# Nanobody substitutions against a Nudix hydrolase domain-containing protein

The target is a Nudix hydrolase domain-containing protein from the Patescibacteria group.

Target sequence: MSKFQKIESIGIVLLNAQNKVLVVFKKMTRVWEYPQGTREVNEDPLETLKREVAEETNIKNFRLVKDFCKKTYYRFSRDKELFDKTVTYFLGMTNEEVKLSEEHEQYRWCSFEEANRLFRHENHKKVLEAVVKRLGQPLIYLD

Starting nanobody, numbered sequentially rather than by an antibody scheme: DVQLQASGGGSVQAGGSLRLSCVASQNIDDLVEMGWYRQVPGSQRERVALIFNGAIFYAGSVEGRFTISRDNAKNSIYLQMNNLKPEDSAVYYCRAYLRGAYWGQGTQVTVSS

Here is the predicted structure of the unmutated complex.
């Protein structure tokens, strides 16, 4: 029986003051997704989030919404190896603007409807649905 | 200051189970992170299980065997340890994070072959 290599990543749905969702374009896979990245050894989840967000977007400050997380799971193959990937998504708010190099990934601040249309994968749409449902409740921040 | 008291350690044969408890001095809902670490003499503490904003993370070596849980009414987190192995023998520490790390006193877990 083939063994799946495990990948554990943390991602974030970032909203700005106009309730637009940050999506980033991965040139290698040519899909729109939320910012996400693989946890480094002994890195706490908050450290991973801060590092990944800063690396992909140059956003240094954001506030996490308390009592929101959404896990997604999917399997894929690459170069004849099998992978079992988990992404845990959190929800955050920021007032900062994105600064990407033109040589790297593209980004867009989207309405929820625009983001839903851009996403090809059902997991990203399910995360967005969970966020919309969460925003129907008062926001309390983790800080 | 967050004060943490861990308990529930002991000796058990391989394949057995133990349940650790950690009681915090304040509402655990206000903490950024809570979890369990373990340490063998001469080694660094390693993360075993962690709760962060409702999400749970485990070390690969314990996944499927250990379960972390919380009880807000008792200001407590727990670590259910099943199918214990001699390699799980260590001092187990409860940790909380709120602007900085706070550690409980250790509780010894000894698993004999």
């Amino acid at each position: 029986m083939s063994k799946f290599q495990k990948i554990e990543s943390i991602g974030i749905v970032l909203l700005n003051a106009q309730n637009k969702v940050l999506v980033v374009f991965k040139k290698m896979t040519r899909v729109w997704e939320y910012p996400q990245g693989t946890r480094e050894v002994n890195e706490d989840p908050l450290e991973t989030l801060k590092r990944e967000v800063a690396e992909e977007t140059n956003i240094k400050n954001f506030r996490l919404v308390k009592d929101f997380c959404k896990k997604t799971y999917y399997r894929f193959s690459r170069d004849k190896e099998l992978f079992d990937k988990t992404v845990t998504y959190f929800l955050g708010m920021t007032n900062e603007e994105v600064k990407l190099s033109e040589e790297h990934e593209q980004y867009r601040w989207c309405s929820f409807e625009e983001a839903n249309r851009l996403f090809r994968h059902e997991n990203h749409k399910k995360v967005l649905e969970a966020v919309v449902k969460r925003l129907g409740q008062p926001l309390i921040y983790l800080d | 200051d967050v004060q943490l008291q861990a308990s529930g350690g002991g000796s058990v044969q391989a394949g057995g189970s133990l349940r650790l408890s950690c009681v915090a001095s304040q509402n655990i809902d206000d903490l950024v992170e809570m979890g369990w670490y373990r340490q063998v003499p001469g080694s660094q503490r390693e993360r075993v299980a962690l709760i962060f904003n409702g999400a749970i993370f485990y070390a690969g070596s314990v996944e499927g065997r250990f379960t972390i849980s919380r009880d807000n009414a008792k200001n407590s987190i727990y670590l259910q340890m099943n199918n214990l192995k001699p390699e799980d023998s260590a001092v187990y520490y409860c940790r909380a994070y709120l602007r900085g790390a706070y550690w409980g006193q250790g509780t010894q877990v000894t698993v004999s072959s």

All structures and effects on binding described here are computed predictions, not laboratory measurements.

## Round 1: L98R

The substitution L98R, in the binder's CDR3, leaves predicted affinity about the same. Neither leucine nor arginine makes a lasting contact with the target, which probably explains why the added charge matters so little. The starting design remains the incumbent, the best design so far.

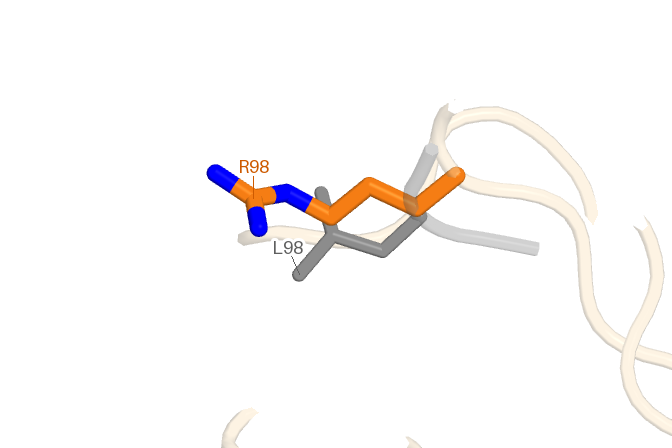
L98R is shown with the old side chain in gray and the new in orange; target residues, blue in the close-ups, are too distant to appear here. Here and below, any dashes link polar atoms that lie close in one sampled model; the discussion ignores those that don't recur across predictions.

## Round 2: V32I, F52M and H95R

Together, V32I in CDR1, F52M in CDR2 and H95R's reverse exchange, R95H, in CDR3 give a predicted gain. Binder V32 only grazes target L46 and L142, whereas the larger I32 rests against L46. Binder F52 lies on a hydrophobic patch of target P45, L46, L49, L64 and F90, of which the slimmer M52 keeps P45, L46 and F90. Binder H95 offers target D44 a hydrogen bond in place of a salt bridge.

Elsewhere, binder Q44 gains a hydrogen bond to target N42, and binder D29 loses its backbone hydrogen bond to target K66. This round alone cannot assign credit, and all three substitutions pass into the new incumbent.

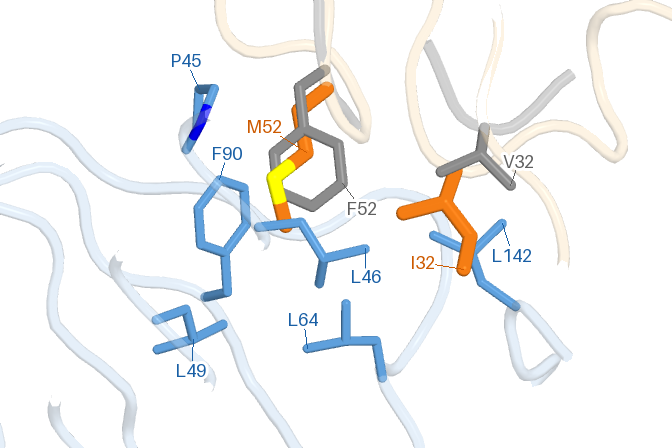
F52M and V32I are shown with target P45, L46, L49, L64, F90 and L142.

## Round 3: M52L

With M52L, predicted affinity falls. Leucine meets the same target residues as methionine: P45, L46 and F90. However, binder N53 loses contact with target K66, and binder H95 loses its hydrogen bond to target D44. A branched side chain may seat CDR2 differently, disturbing contacts beyond its own. The incumbent keeps M52.

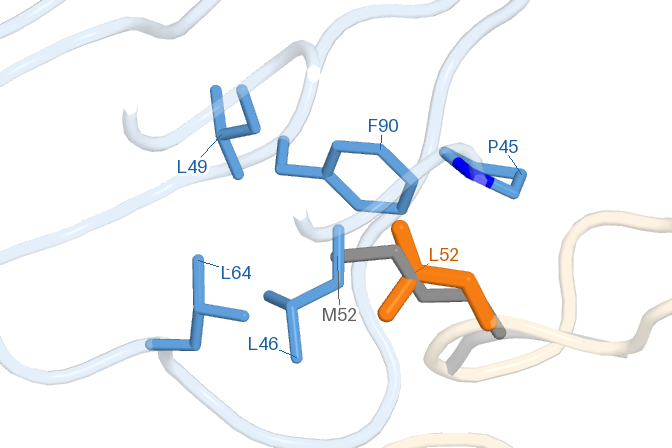
M52L is shown among target P45, L46, L49, L64 and F90.

## Round 4: H95R

Restoring arginine through H95R is computed to be favorable. The hydrogen bond from this CDR3 position to target D44 becomes a salt bridge again. Arginine is longer than histidine and reliably positive, so it is plausibly the better partner for this acidic loop residue. The predicted gain comes even though binder E33 and L50 stop pressing against D44 and binder Q44 loses its hydrogen bond to target N42. The new incumbent differs from the start only by V32I and F52M.

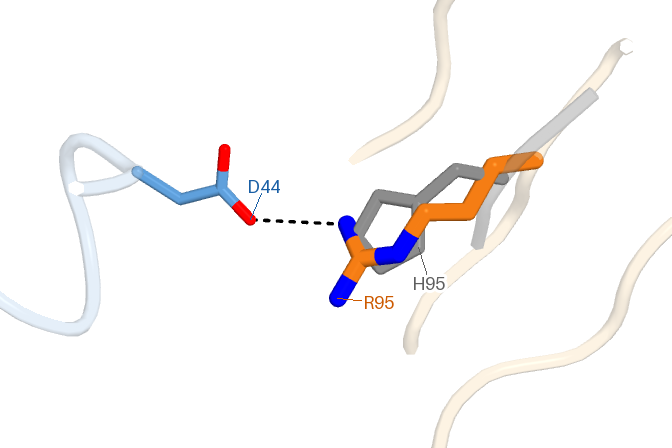
H95R is shown beside target D44.

## Round 5: M52L

M52L, now made with R95 present, brings a predicted loss. Leucine again touches target P45, L46 and F90. Binder L50 gains contact with target D44, but binder E33 no longer leans on target L46, nor binder N53 on target K66. The matching outcomes with H95 and R95 suggest that the difficulty is leucine's own shape, and the incumbent stands.

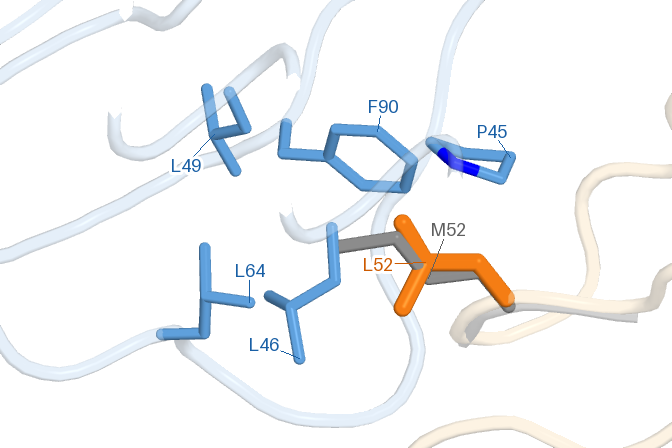
M52L is shown against target P45, L46, L49, L64 and F90.

## Round 6: D29S, E33Y and A55Q

When D29S and E33Y in CDR1 join A55Q in CDR2, predicted affinity falls sharply. In the incumbent, D29 forms a salt bridge with target K66, E33 touches target L46 and hydrogen-bonds to its backbone, and A55 sits against target C69 and F90. The variant cannot be placed reliably on the target, so its contacts are unknown. Losing the salt bridge or crowding the alanine's site could matter, but no substitution is isolated, and none is kept.

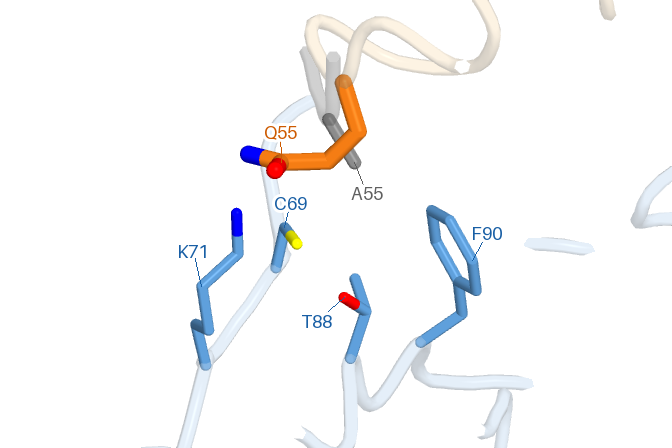
A55Q is shown with target C69, K71, T88 and F90.

## Round 7: L50W

L50W, in CDR2, is predicted to be severely damaging. Tryptophan contacts target P45 just as leucine does, while binder R47 gains contact with target E43 and binder N53 parts from target K66. These modest changes do not explain so large a loss, although the bulky ring may be hard to accommodate. L50 stays.

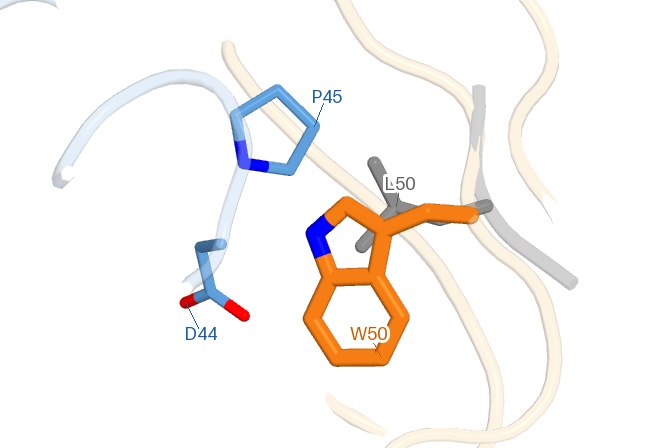
L50W is shown next to target D44 and P45.

## Round 8: I32F, A55W and F57N

Combining I32F in CDR1 with A55W and F57N in CDR2 produces a large predicted loss. The incumbent's I32 touches target L46, its A55 touches C69 and F90, and its F57 spreads over E8, I10, P45 and T88. No dependable arrangement emerges for the variant. It adds large rings at two packed sites and removes one from a third, so both crowding and lost hydrophobic contact are possible causes. The incumbent is unchanged.

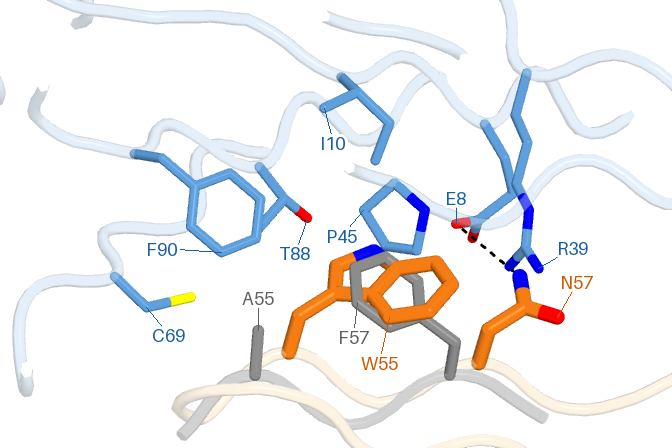
A55W and F57N are shown with target E8, I10, R39, P45, C69, T88 and F90.

## Round 9: I32V

The reversion I32V is predicted to be tolerated, with no clear change in affinity. Valine here rests against target L46 as isoleucine does, so the extra carbon seems dispensable, and V32I is unlikely to account for round 2. The incumbent retains I32.

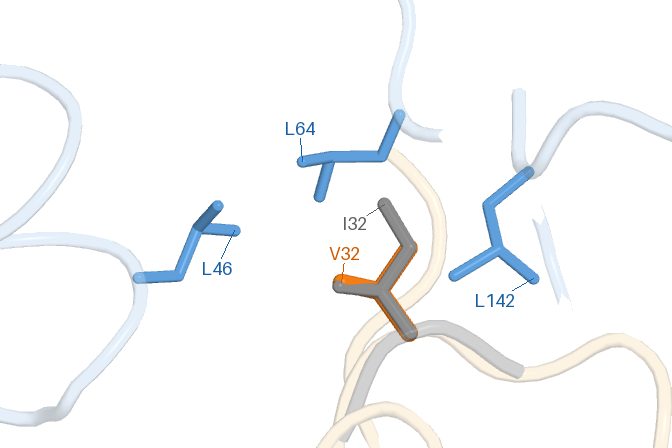
I32V is shown near target L46, L64 and L142.

## Round 10: M52F

On returning to phenylalanine with M52F, the modelled interface deteriorates. The ring keeps target P45, L46 and F90 and adds L64, and binder D29 regains its backbone hydrogen bond to target K66. Yet binder I32 and E33 both lose their packing against target L46. The rigid ring may win its contacts at the expense of CDR1. M52 is retained, and F52M now looks like the main source of the predicted gain in round 2.

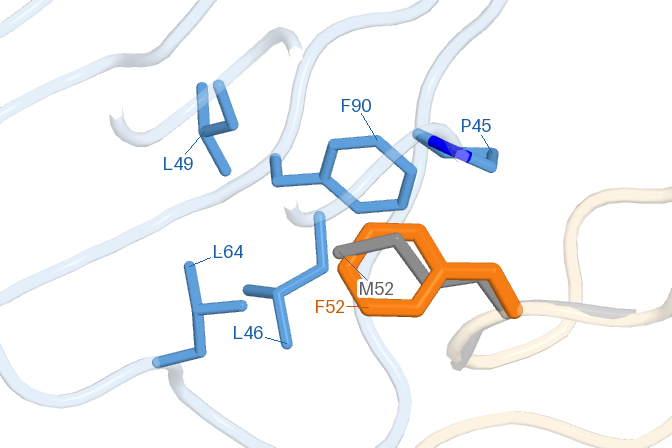
M52F is shown with target P45, L46, L49, L64 and F90.

## Round 11: E33G

E33G, in CDR1, is computed to be unfavorable. Glycine removes a negative charge near target D44, but also gives up glutamate's packing and hydrogen bond with target L46, making no stable contact itself. Binder Y37 loses its hydrogen bond to target D44, and binder M52 and F57 separate from target F90 and E8, respectively.

A backbone hydrogen bond from binder D29 to target K66 and contact between binder I32 and target L142 do not compensate. Relieving repulsion is apparently not worth emptying this site, and the incumbent keeps E33.

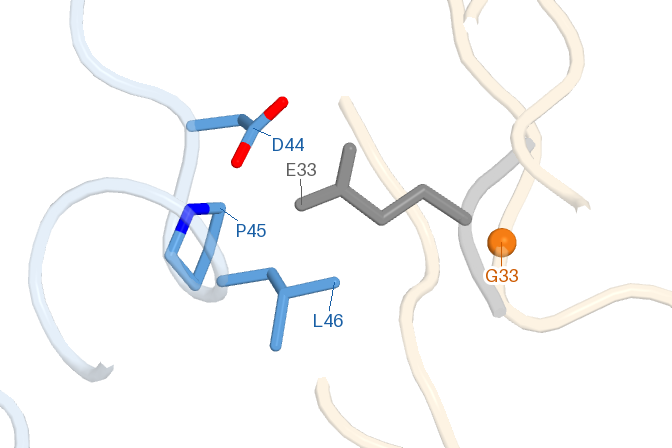
E33G is shown beside target D44, P45 and L46.

## Round 12: E33Y, M52I and A55H

A steep fall in predicted affinity follows E33Y, M52I and A55H together. The replaced binder residues cover target P45, L46, C69 and F90, but the variant's position is too uncertain to show what becomes of those contacts. Branching at position 52 or bulk at position 55 could be responsible. As in rounds 6 and 8, A55 is enlarged only alongside other changes, so its role remains a suspicion. Nothing is carried forward.

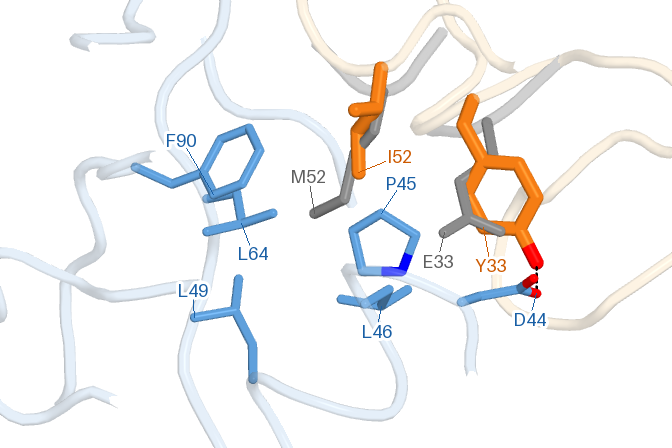
M52I and E33Y are shown with target D44, P45, L46, L49, L64 and F90.

## Round 13: F57Q

F57Q, in CDR2, is computed to be strongly unfavorable. Phenylalanine covers target P45 and the strand residues E8, I10 and T88, whereas the glutamine variant has no trustworthy binding geometry. A flexible polar amide probably cannot replace a broad nonpolar ring on this surface, which suggests that F57N contributes to the loss in round 8. F57 stays.

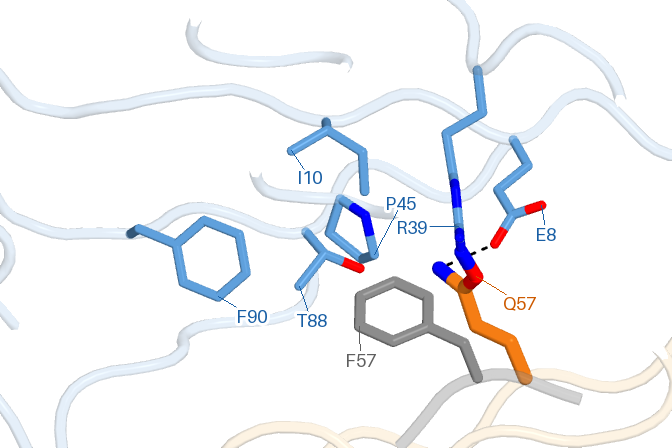
F57Q is shown among target E8, I10, R39, P45, T88 and F90.

## Round 14: M52V

The modelled interface deteriorates greatly with M52V. Valine holds target P45 and L46 but no longer reaches F90, and binder E33 loses both its hydrogen bond and its packing with target L46. Methionine, which the incumbent keeps, seems to combine enough reach for F90 with a flexibility that leucine and phenylalanine lack.

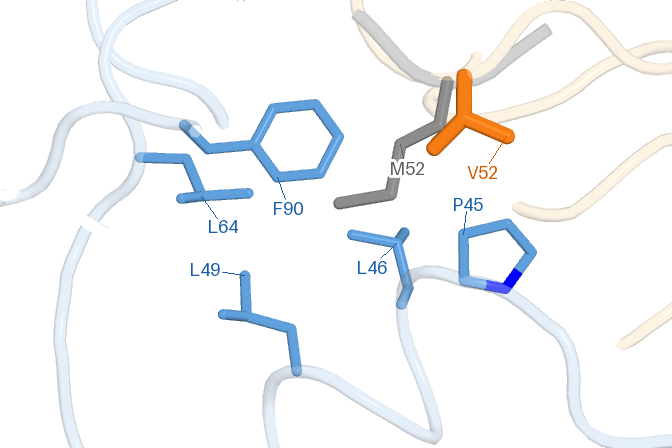
M52V is shown with target P45, L46, L49, L64 and F90.

## Round 15: E33Y

With E33Y alone, predicted affinity rises. Glutamate places a negative charge near target D44; tyrosine instead hydrogen-bonds to D44 and lies against both D44 and L46. The bond to the L46 backbone disappears, as does that from binder Y37 to D44. Unlike glycine, tyrosine appears to remove the repulsion while still filling the site. It joins the incumbent, and the losses in rounds 6 and 12 probably stem from its companion substitutions or their combination with it.

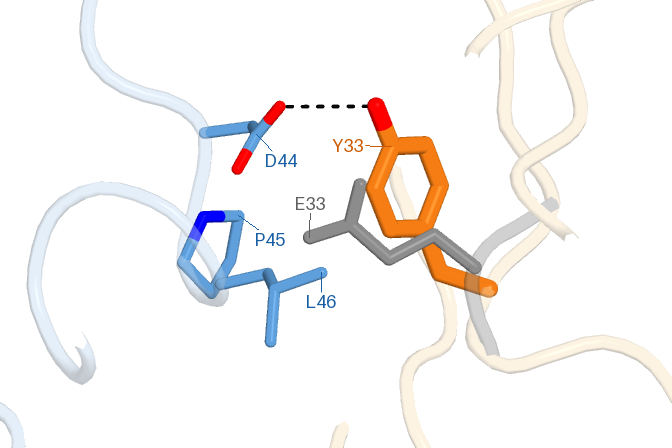
E33Y is shown with target D44, P45 and L46.

## The final design

The best design carries V32I, E33Y and F52M. It shows a large predicted gain over the start, and its interface is modelled with confidence.

Final sequence: DVQLQASGGGSVQAGGSLRLSCVASQNIDDLIYMGWYRQVPGSQRERVALIMNGAIFYAGSVEGRFTISRDNAKNSIYLQMNNLKPEDSAVYYCRAYLRGAYWGQGTQVTVSS

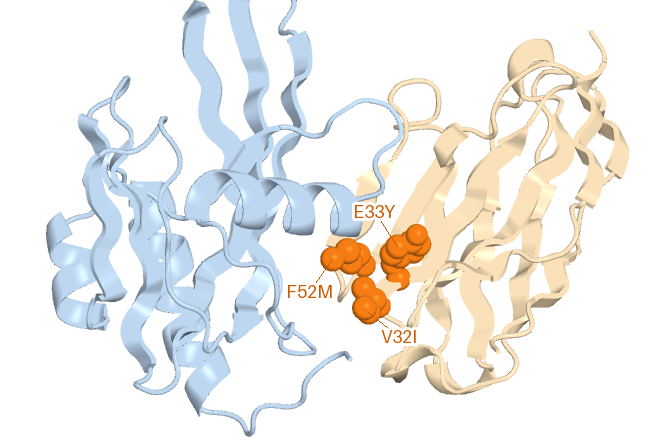
The whole final complex is shown with the target in pale blue, the binder in pale orange and the side chains that differ from the start as orange spheres.

## What this target wants from a binder

The predictions favor well-fitted hydrophobic packing around target P45, L46 and F90. On the binder, that means flexible methionine at 52, phenylalanine's ring at 57, leucine at 50, either isoleucine or valine at 32, and probably a small residue at 55. Beside that patch, target D44 is best served by a positive arginine at binder position 95 and a neutral, hydrogen-bonding tyrosine at 33.

The final model also has binder N53 hydrogen-bonding to the backbone of target V65, D67 and F68, binder I56 making a backbone hydrogen bond to target K71, and binder E63 forming a salt bridge with target K6, although no substitution tests these positions.

The predictions disfavor leucine, valine or phenylalanine at binder position 52, tryptophan at 50, a polar amide at 57 and glycine at 33. Enlarging A55 also warrants caution, on evidence from combined substitutions only.